Sequential Edits to a Nanobody Directed at a DUF305 Domain-Containing Protein from Pseudomonas

The target is a DUF305 domain-containing protein from Pseudomonas, and the binder is a nanobody, a single antibody domain that reaches its target mainly through three loops, CDR1, CDR2 and CDR3. Residues are numbered sequentially along each chain as shown, not by an antibody numbering scheme.

Target sequence: MKSESMPMPSEQMDHSKMDGMKKMGGMSKTGDVDYDFAANMRMHHQMAVKMAQAELKSGKNPEMLRMAKDIIAAQEKEIAVFDQWIKTNKKP

Starting binder sequence: QVQLQESGGGLVQPGGSLRLSCAASGTDFELYAAGWYRQAPGKERELVASIYSSGDTEYAESVEGRFTISRDNVKNTLYLQMNSLKPEDTAMYYCRDIISDSWGQGTQVTVSS

Folding the sequences together gives this model.
């Protein structure tokens, strides 16, 4: 995976490689490291909560169901923190 | 995908009460973390109350002790009980699913003599 594809004039350019990938679309790449972290982690957390909710709906294993509940509880609070920080520090 | 519809707003005198409802529908998804927000004319939208999957709640200081957020998971409905209403509570009130960042269209609350 490469770090980046369309970077700014300097080498901090390498963002194209989060492959795991980067599938892309929704990643924030403004170059403000803190803003990009908050926005991208918020998106990551939304996906994790969605997966955990699917486990709660259809899963059968007690340990996995418990893990899903714990994931939702922790990450929903972090989503709220990211949202507030982004609102206060929003850039166009 | 969650669709949210608020109801229960209206005109009420100072000191009165209203109960807002927010019905969630769409794919089989419960409101796990949700909140009520409000926007008065010329002001930014602000958090009023939130409730999390644990049942923990948070309230804006200006409404604490007067408003109560609650949720009925069977009906997939979020509520806001508003007591001791003041003219300053006049605003459009919005329901939000915090996880998906989905919003309803709002319901107007007007507190006026």
């Amino acid at each position: 995976m490469k770090s980046e594809s369309m970077p700014m004039p300097s080498e901090q350019m390498d963002h194209s490689k989060m492959d795991g990938m980067k599938k892309m679309g929704g990643m924030s790449k403004t170059g403000d490291v803190d803003y990009d972290f908050a926005a991208n982690m918020r998106m990551h957390h939304q996906m994790a909560v969605k997966m955990a909710q699917a486990e709660l709906k259809s899963g059968k294993n007690p340990e996995m169901l418990r893990m899903a509940k714990d994931i939702i509880a922790a990450q929903e609070k972090e989503i709220a923190v990211f949202d507030q920080w982004i609102k206060t520090n929003k850039k166009p | 995908q969650v669709q949210l519809q608020e109801s229960g707003g209206g005109l009420v005198q100072p000191g009165g009460s209203l109960r807002l409802s927010c019905a969630a529908s769409g794919t089989d998804f419960e409101l796990y973390a949700a909140g009520w927000y409000r926007q008065a004319p010329g002001k930014e939208r602000e958090l009023v109350a939130s409730i999390y999957s644990s049942g923990d709640t948070e309230y804006a200081e200006s409404v604490e002790g007067r408003f109560t957020i609650s949720r009925d998971n069977v009906k997939n409905t979020l509520y806001l009980q508003m007591n001791s209403l003041k003219p300053e509570d006049t605003a459009m009130y919005y329901c939000r699913d915090i996880i998906s960042d989905s919003w309803g269209q709002g319901t107007q609350v007007t507190v006026s003599s």

None of the binders described here has been made or tested in the laboratory; the structures are computed, and every statement about binding is a prediction.

The first candidate carries Ser100Gln, an edit in CDR3. In simulations of the complex with the target, the Ser100Gln variant is predicted to bind more favorably than the starting design. Both the old serine and the new glutamine only graze the target's Gln46 and Lys50, so the direct contacts do not explain the gain. The modelled differences lie in CDR1, where the binder's Leu31 now forms a backbone hydrogen bond to the target's Gln53 and rests against it, and the binder's Tyr32 reaches the target's Val49. The edit is kept, and this variant becomes the best design so far.

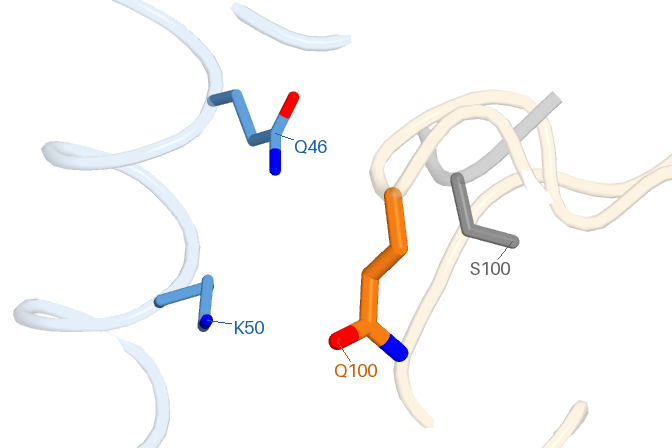
Close-up of Ser100Gln, with the old side chain in gray, the new one in orange and the target's Gln46 and Lys50 in blue. In every panel, a dashed line is a polar contact in that particular model; some don't hold up in repeat predictions, and the text doesn't count them.

The next candidate joins two neighboring CDR3 edits, Ile99Arg/Gln100Asn. The Ile99Arg/Gln100Asn variant's engagement with the target likely fades, and by a large margin. In the best design so far, the binder's Ile99 makes a backbone hydrogen bond to the target's Arg42 and nestles among Gln46, Val49, Glu76 and Ile79, while Gln100 has only slight contact. The model gives no reliable placement for the double variant, so its new contacts cannot be read. A plausible reason is that arginine puts a charge where a nonpolar side chain had been, but the two edits are not separated. The best design is unchanged.

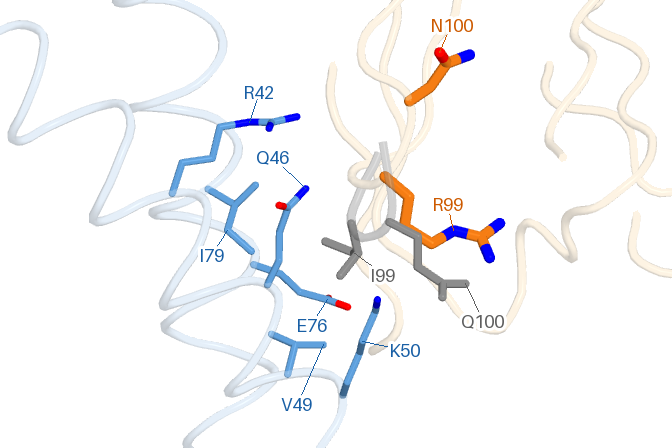
Close-up of Ile99Arg/Gln100Asn, with the target's Arg42, Gln46, Val49, Lys50, Glu76 and Ile79.

Attention moves to CDR2 with Ser53Phe. The complex between the target and the Ser53Phe variant is predicted to bind less tightly than the best design so far. Ser53 hydrogen-bonds to the target's Glu76 through both its backbone and its side chain. Phe53 keeps the backbone bond and gains contact with the target's Leu56, Lys69 and Ile72, but the side-chain bond is gone. The CDR1 contacts of Leu31 with Gln53 and of Tyr32 with Val49 disappear as well. The added nonpolar surface probably does not repay these losses in this setting. The edit is set aside.

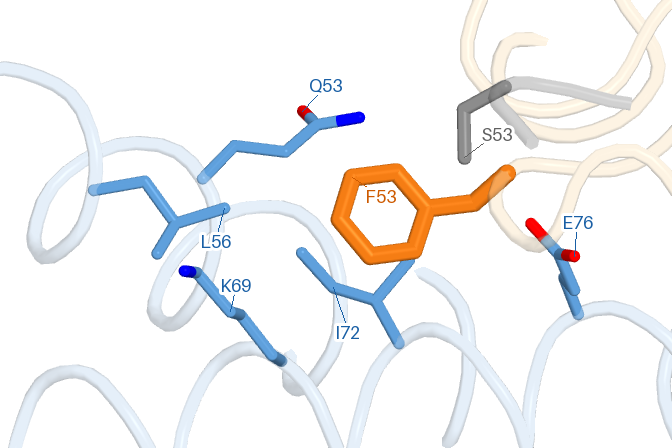
Close-up of Ser53Phe, with the target's Gln53, Leu56, Lys69, Ile72 and Glu76.

The same CDR2 edit returns with a CDR3 partner in Ser53Phe/Gln100Thr. In simulations of the complex with the target, the Ser53Phe/Gln100Thr variant is predicted to bind far less favorably than the best design so far. Phenylalanine cannot make the side-chain hydrogen bond that Ser53 forms with the target's Glu76, and the shorter Thr100 replaces a glutamine that had only light contact with Gln46 and Lys50. No dependable pose emerges, so the contacts cannot show why the predicted loss exceeds that of Ser53Phe alone. The best design stands.

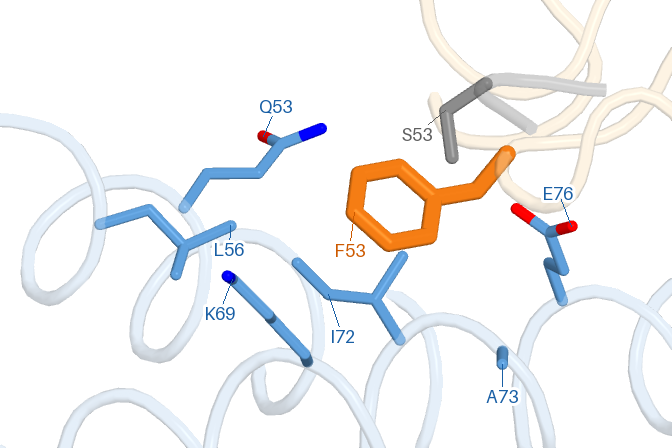
Close-up of Ser53Phe from the Ser53Phe/Gln100Thr candidate, with the target's Gln53, Leu56, Lys69, Ile72, Ala73 and Glu76.

The following candidate trims a CDR2 aromatic through Tyr52Ala. The Tyr52Ala variant's engagement with the target likely fades sharply. In the best design so far, the ring of the binder's Tyr52 lies against the target's Glu76, Lys77 and Ala80. Alanine is too small to cover that surface, which is the likely reason for the loss, although the model is too uncertain about the variant's pose to show what replaces the contacts. The edit is not carried forward.

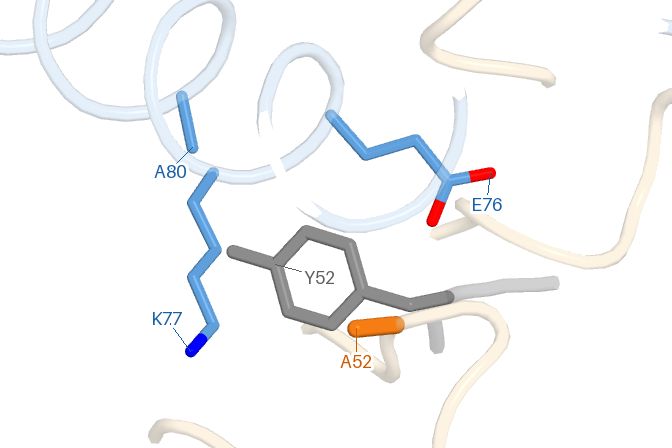
Close-up of Tyr52Ala, with the target's Glu76, Lys77 and Ala80.

At the same CDR2 position, Tyr52Arg substitutes a long, charged side chain. The complex between the target and the Tyr52Arg variant is predicted to bind much less tightly than the best design so far. Arginine is a large side chain too, but it is not aromatic, and it brings a positive charge close to the target's Lys77. That repulsion may contribute, though the variant has no trustworthy pose in which to check it. The best design keeps Tyr52.

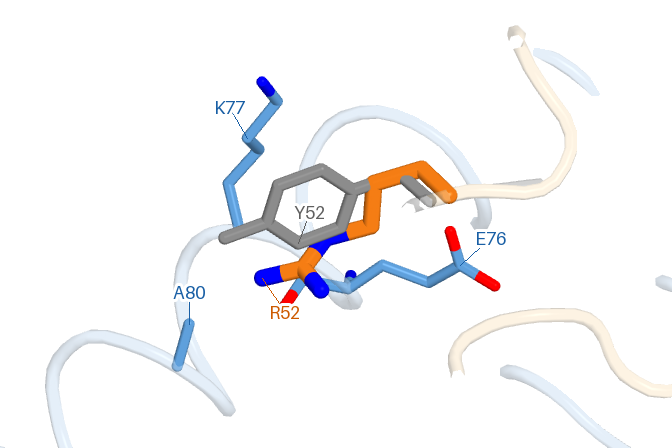
Close-up of Tyr52Arg, with the variant laid onto the earlier design's pose and the target's Glu76, Lys77 and Ala80 shown.

Asp101Gln changes an acidic residue near the end of CDR3. In simulations of the complex with the target, the Asp101Gln variant is predicted to bind far less favorably than the best design so far. The binder's Asp101 makes only glancing contact with the target's Arg42. Glutamine removes a negative charge near that arginine, which may matter, but so slight a contact does not account for so large a predicted loss, and the variant's own pose is unreliable. Asp101 is retained.

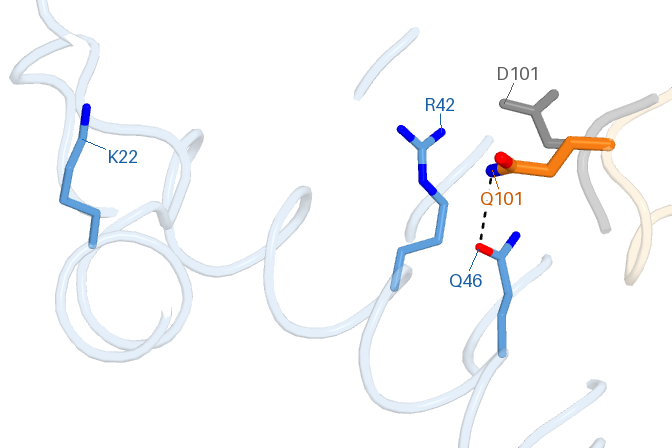
Close-up of Asp101Gln, with the target's Lys22, Arg42 and Gln46.

In CDR2, Ser54Arg alters a residue that has no steady contact with the target. The Ser54Arg variant's engagement with the target likely intensifies. The new Arg54 forms a salt bridge with the target's Asp70 and lies against Ala73, and the pairing of opposite charges is a natural explanation for the gain. Changes also appear in CDR1: the binder's Asp28 now forms a salt bridge with Lys57 and Tyr32 moves from Val49 to Ile72, while Leu31 loses its contacts with Gln53. Arg54 is kept, and this variant is the new best design so far.

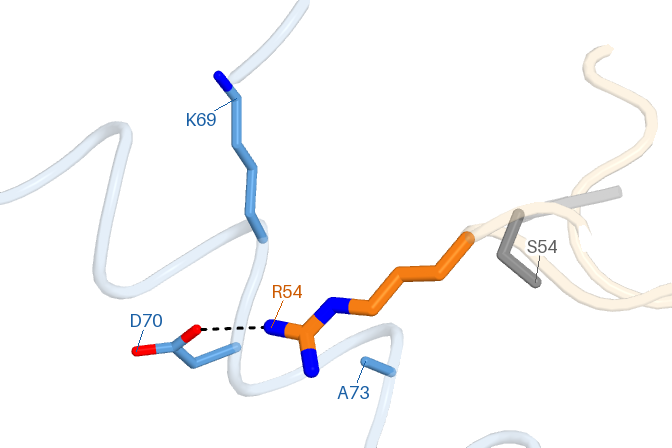
Close-up of Ser54Arg, with the target's Lys69, Asp70 and Ala73.

With Arg54 in place, Ser53Phe is tried again. The complex between the target and the Ser53Phe variant is now predicted to bind about as tightly as the best design so far. Phe53 contacts the target's Leu56, Lys69, Ile72 and Ala73 and keeps the backbone hydrogen bond to Glu76, while the serine's side-chain bond to Glu76 is lost. The nonpolar contact gained and the polar contact lost may roughly cancel. As there is no clear gain, the best design keeps Ser53.

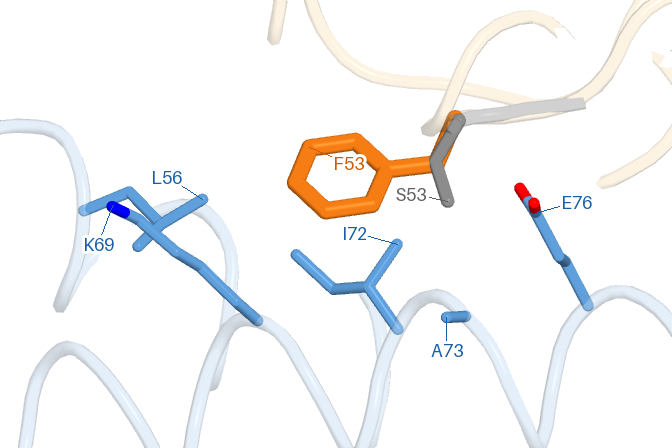
Close-up of Ser53Phe in the presence of Arg54, with the target's Leu56, Lys69, Ile72, Ala73 and Glu76.

The next candidate pairs a CDR1 edit with a CDR2 edit, Tyr32Gly/Tyr52Phe. In simulations of the complex with the target, the Tyr32Gly/Tyr52Phe variant is predicted to bind far more favorably than the best design so far. Tyr32 had rested against the target's Gln53 and Ile72, and Gly32 barely reaches them. Phe52 keeps all of Tyr52's contacts with Glu76, Lys77 and Ala80. Meanwhile the binder's Leu31 regains its backbone hydrogen bond to Gln53 and lies against Gln53 and Lys57. Removing the bulky Tyr32 side chain may give Leu31 room to engage, but this candidate cannot divide the credit between its edits. Both are carried forward in the new best design.

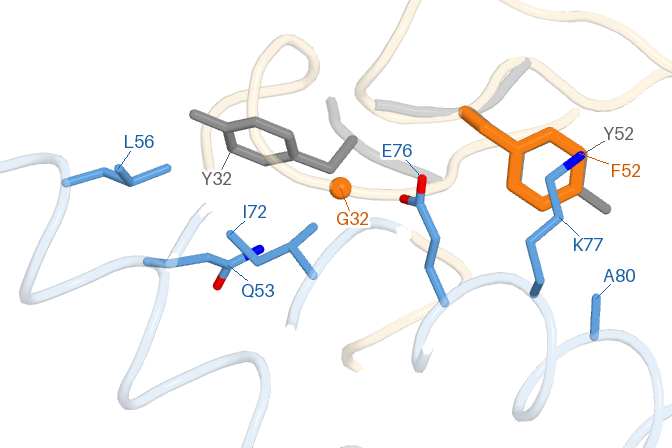
Close-up of Tyr32Gly/Tyr52Phe, with the target's Gln53, Leu56, Ile72, Glu76, Lys77 and Ala80.

Two adjacent CDR2 residues change in Ser53Thr/Arg54Ser, the second edit restoring the original serine. The Ser53Thr/Arg54Ser variant's engagement with the target likely fades. Thr53 preserves both hydrogen bonds to the target's Glu76 and adds contact with Ile72, whereas Ser54 has no steady contact in place of Arg54's salt bridge with Asp70. The binder also shifts on the target, and Leu31 loses its contacts with Gln53 and Lys57. The missing charge pair is a likely contributor, although the edits are not tested apart. The best design is unchanged.

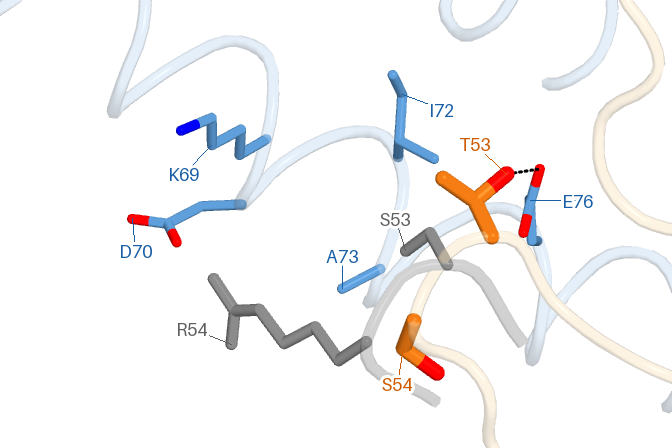
Close-up of Ser53Thr/Arg54Ser, with the target's Lys69, Asp70, Ile72, Ala73 and Glu76.

Ser53Pro/Arg96Tyr combines a CDR2 edit with one in CDR3. The complex between the target and the Ser53Pro/Arg96Tyr variant is predicted to bind much less tightly than the best design so far. Pro53 takes the place of a serine that is hydrogen-bonded to the target's Glu76. Arg96 sits uncomfortably near the target's Arg42, a like charge, but forms a salt bridge with Asp83 that the uncharged Tyr96 cannot make. Losing that bridge may be part of the reason, but the pose is unreliable and either edit could be responsible. Neither is adopted.

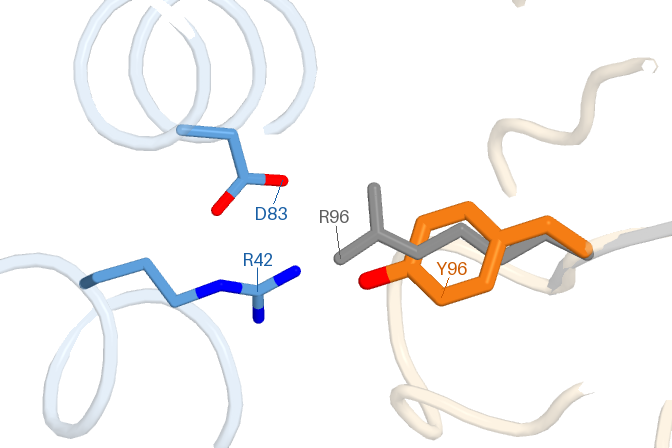
Close-up of Arg96Tyr from the Ser53Pro/Arg96Tyr candidate, with the variant laid onto the earlier design's pose and the target's Arg42 and Asp83 shown.

Ile99Phe exchanges one nonpolar CDR3 side chain for a larger, aromatic one. In simulations of the complex with the target, the Ile99Phe variant is predicted to bind far less favorably than the best design so far. Phe99 still touches the target's Gln46 and Val49 and adds Lys50 and Gln53, but the backbone hydrogen bond to Arg42 and the contact with Glu76 are lost. The whole pose shifts, and with it go Arg96's salt bridge with Asp83 and Gln100's contact with Lys50. The bulkier ring probably does not fit the space that isoleucine fills. Ile99 remains.

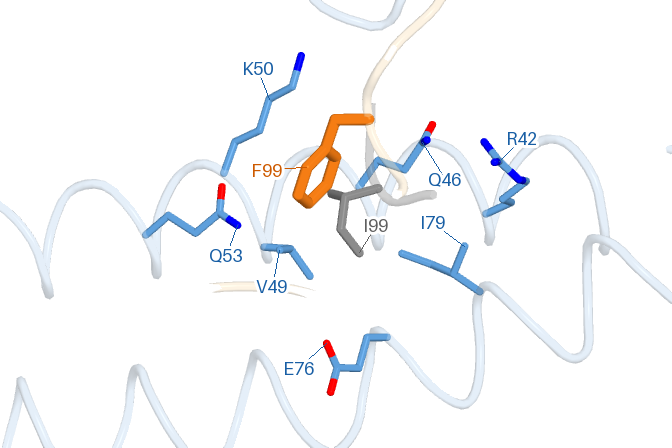
Close-up of Ile99Phe, with the target's Arg42, Gln46, Val49, Lys50, Gln53, Glu76 and Ile79.

Ser53Arg returns to the CDR2 position beside Arg54. The Ser53Arg variant's engagement with the target likely fades by a wide margin. Arg53 keeps the backbone hydrogen bond to the target's Glu76 and reaches Lys69 and Ile72, but the serine's side-chain bond is lost. Placing a positive charge against Lys69 is probably unfavorable. The best design still carries Ser53.

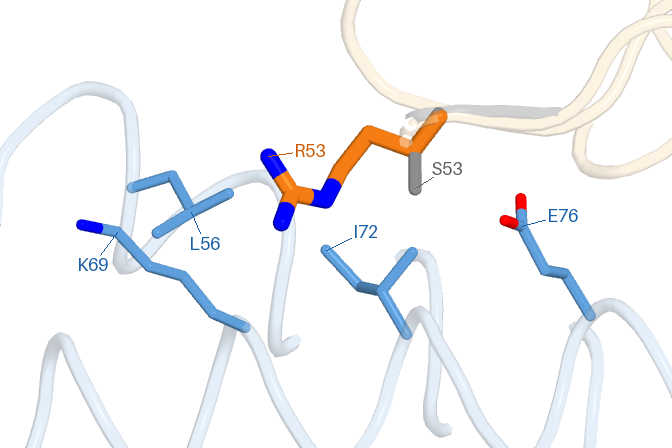
Close-up of Ser53Arg, with the old binder laid onto the new pose and the target's Leu56, Lys69, Ile72 and Glu76 shown.

At the same position, Ser53Ile introduces a branched, nonpolar side chain. The complex between the target and the Ser53Ile variant is predicted to bind more tightly than the best design so far. Ile53 lies against the target's Lys69, Ile72, Ala73 and Glu76 and keeps the backbone hydrogen bond to Glu76, giving up only the side-chain bond. Leu31 also gains contact with Leu56. Nonpolar contact with Ile72 and Ala73 likely outweighs the lost polar one. Ile53 is retained in the new best design.

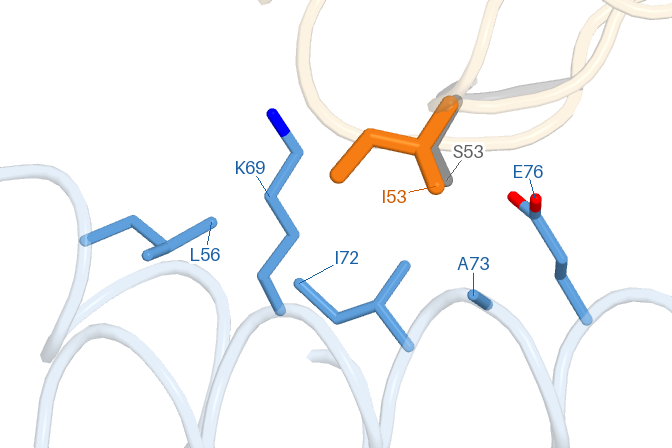
Close-up of Ser53Ile, with the target's Leu56, Lys69, Ile72, Ala73 and Glu76.

Leu31Gln replaces a nonpolar CDR1 residue with a polar one. In simulations of the complex with the target, the Leu31Gln variant is predicted to bind less favorably than the best design so far. Both residues form the backbone hydrogen bond to the target's Gln53, but Gln31 loses the leucine's contacts with Gln53, Leu56 and Lys57. A polar side chain is probably a poorer match for Leu56 in particular. Leu31 stays.

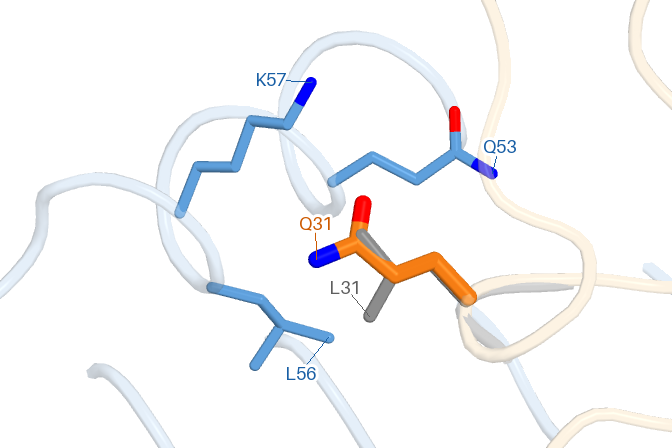
Close-up of Leu31Gln, with the target's Gln53, Leu56 and Lys57.

Glu58Phe replaces an acidic residue in CDR2. The Glu58Phe variant's engagement with the target likely fades severely. Glu58 forms a salt bridge with the target's Lys77, and phenylalanine, having no charge, cannot. That is a reasonable partial explanation, but the variant's pose is too uncertain to reveal any other disturbance. The best design keeps Glu58.

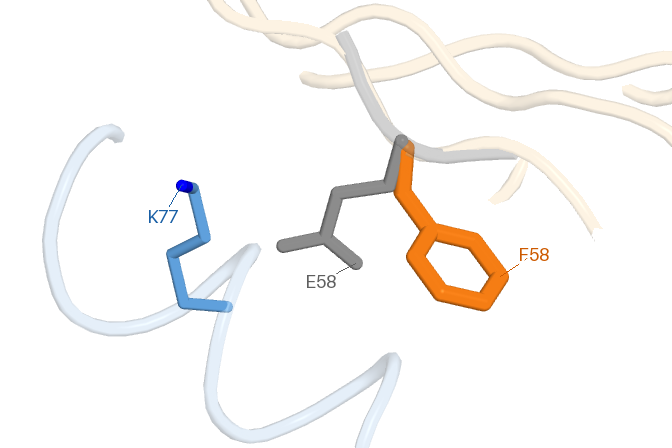
Close-up of Glu58Phe, with the variant laid onto the earlier design's pose and the target's Lys77 shown.

Phe52Tyr restores the original CDR2 tyrosine in the current setting. The complex between the target and the Phe52Tyr variant is predicted to bind about as tightly as the best design so far. Tyr52 keeps contact with the target's Glu76 and Lys77 but loses Ala80, and Glu58's salt bridge with Lys77 is no longer seen. Either aromatic ring appears able to serve here. The steady ranking also suggests that the loss of this salt bridge alone may not explain the poor result of Glu58Phe. Phe52 is kept.

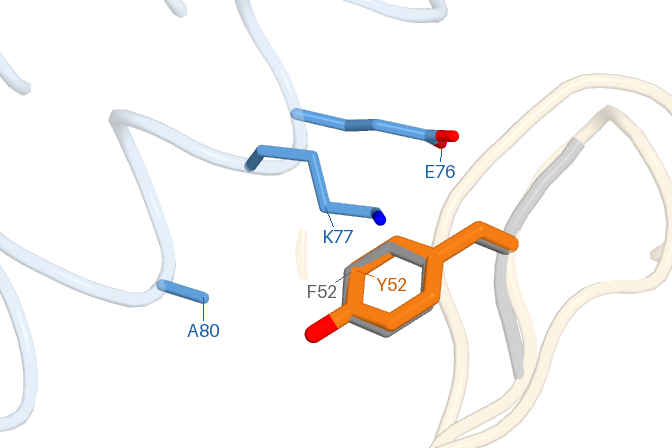
Close-up of Phe52Tyr, with the target's Glu76, Lys77 and Ala80.

Phe52Tyr/Gln100Ser restores the starting residues at one position in CDR2 and one in CDR3. In simulations of the complex with the target, the Phe52Tyr/Gln100Ser variant is predicted to bind about as favorably as the best design so far. Tyr52 again loses Ala80, and the Glu58 salt bridge is again absent. Gln100 has by now acquired a backbone hydrogen bond to the target's Gln46 and contact with Lys50, whereas Ser100 only brushes Gln46. The contacts do not explain why these losses cost so little. The best design is unchanged.

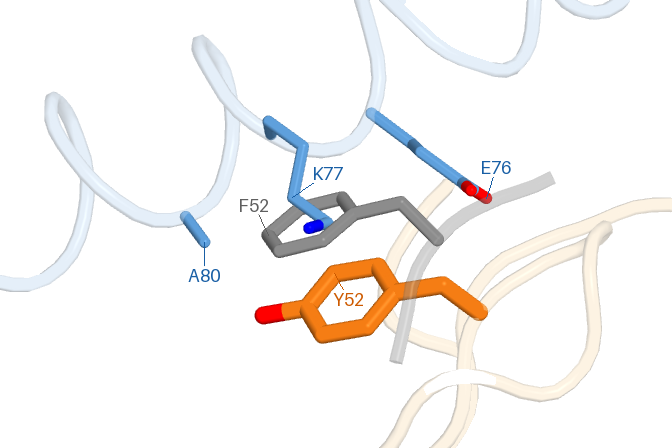
Close-up of Phe52Tyr from the Phe52Tyr/Gln100Ser candidate, with the target's Glu76, Lys77 and Ala80.

The overall best is therefore the design completed by Ser53Ile. It differs from the start by Tyr32Gly, Tyr52Phe, Ser53Ile, Ser54Arg and Ser100Gln, and it is predicted to bind far more favorably.

Final binder sequence: QVQLQESGGGLVQPGGSLRLSCAASGTDFELGAAGWYRQAPGKERELVASIFIRGDTEYAESVEGRFTISRDNVKNTLYLQMNSLKPEDTAMYYCRDIIQDSWGQGTQVTVSS

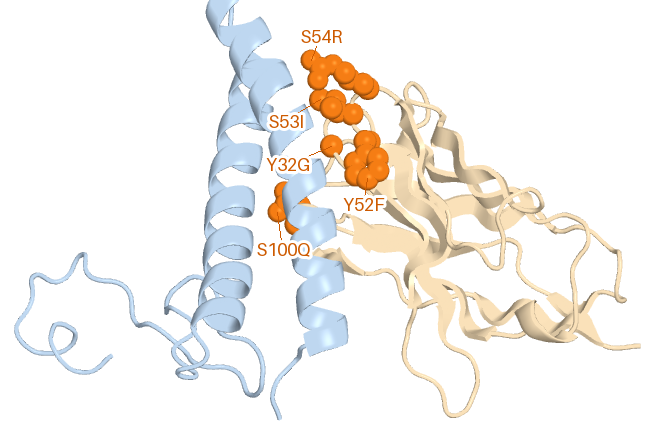
The whole final complex, with the target in pale blue, the binder in pale orange and the side chains that differ from the start as orange spheres.

Taken together, the predictions favor a binder that sets nonpolar side chains against the target's exposed nonpolar patches and opposite charges against the charged residues around them. In CDR3, position 99 calls for isoleucine, which sits by Val49 and Glu76: phenylalanine alone is predicted to be much worse, and arginine also fares badly, though only in company with another edit. In CDR2, position 52 needs an aromatic ring over Glu76, Lys77 and Ala80. Phenylalanine and tyrosine are nearly interchangeable there, while alanine and arginine are strongly disfavored.

Position 53 faces Ile72, Ala73 and Lys69, and isoleucine is the best choice seen. Phenylalanine is worse or merely neutral depending on its surroundings, and arginine beside Lys69 is best avoided. Threonine and proline appear only in combinations, so their own effects remain open. Position 54 favors arginine, which can pair with Asp70. In CDR1, leucine at position 31 is preferred to glutamine, probably because it covers Leu56 and Lys57. Glycine at position 32 belongs to the pair of edits with the largest predicted gain. The near equivalence of the two aromatics at position 52 hints that glycine matters more, but it is never tested alone.

Acidic side chains suit the lysines: Asp28 pairs with Lys57, and Asp56 and Glu58 with Lys77. Of these, only Glu58 is tested, and replacing it with phenylalanine is strongly disfavored. Asp101 is also worth keeping, although its contacts do not show why. Arg96 pairs with Asp83 despite its closeness to Arg42, but its one replacement comes with a second edit, so its importance is unproven. Glutamine at position 100 helps at first, yet serine later does about as well alongside Tyr52, so this position seems forgiving of that exchange. What the predictions most consistently advise against is placing unpaired positive charge near the target's lysines, removing the aromatic ring at position 52, or altering the isoleucine at position 99.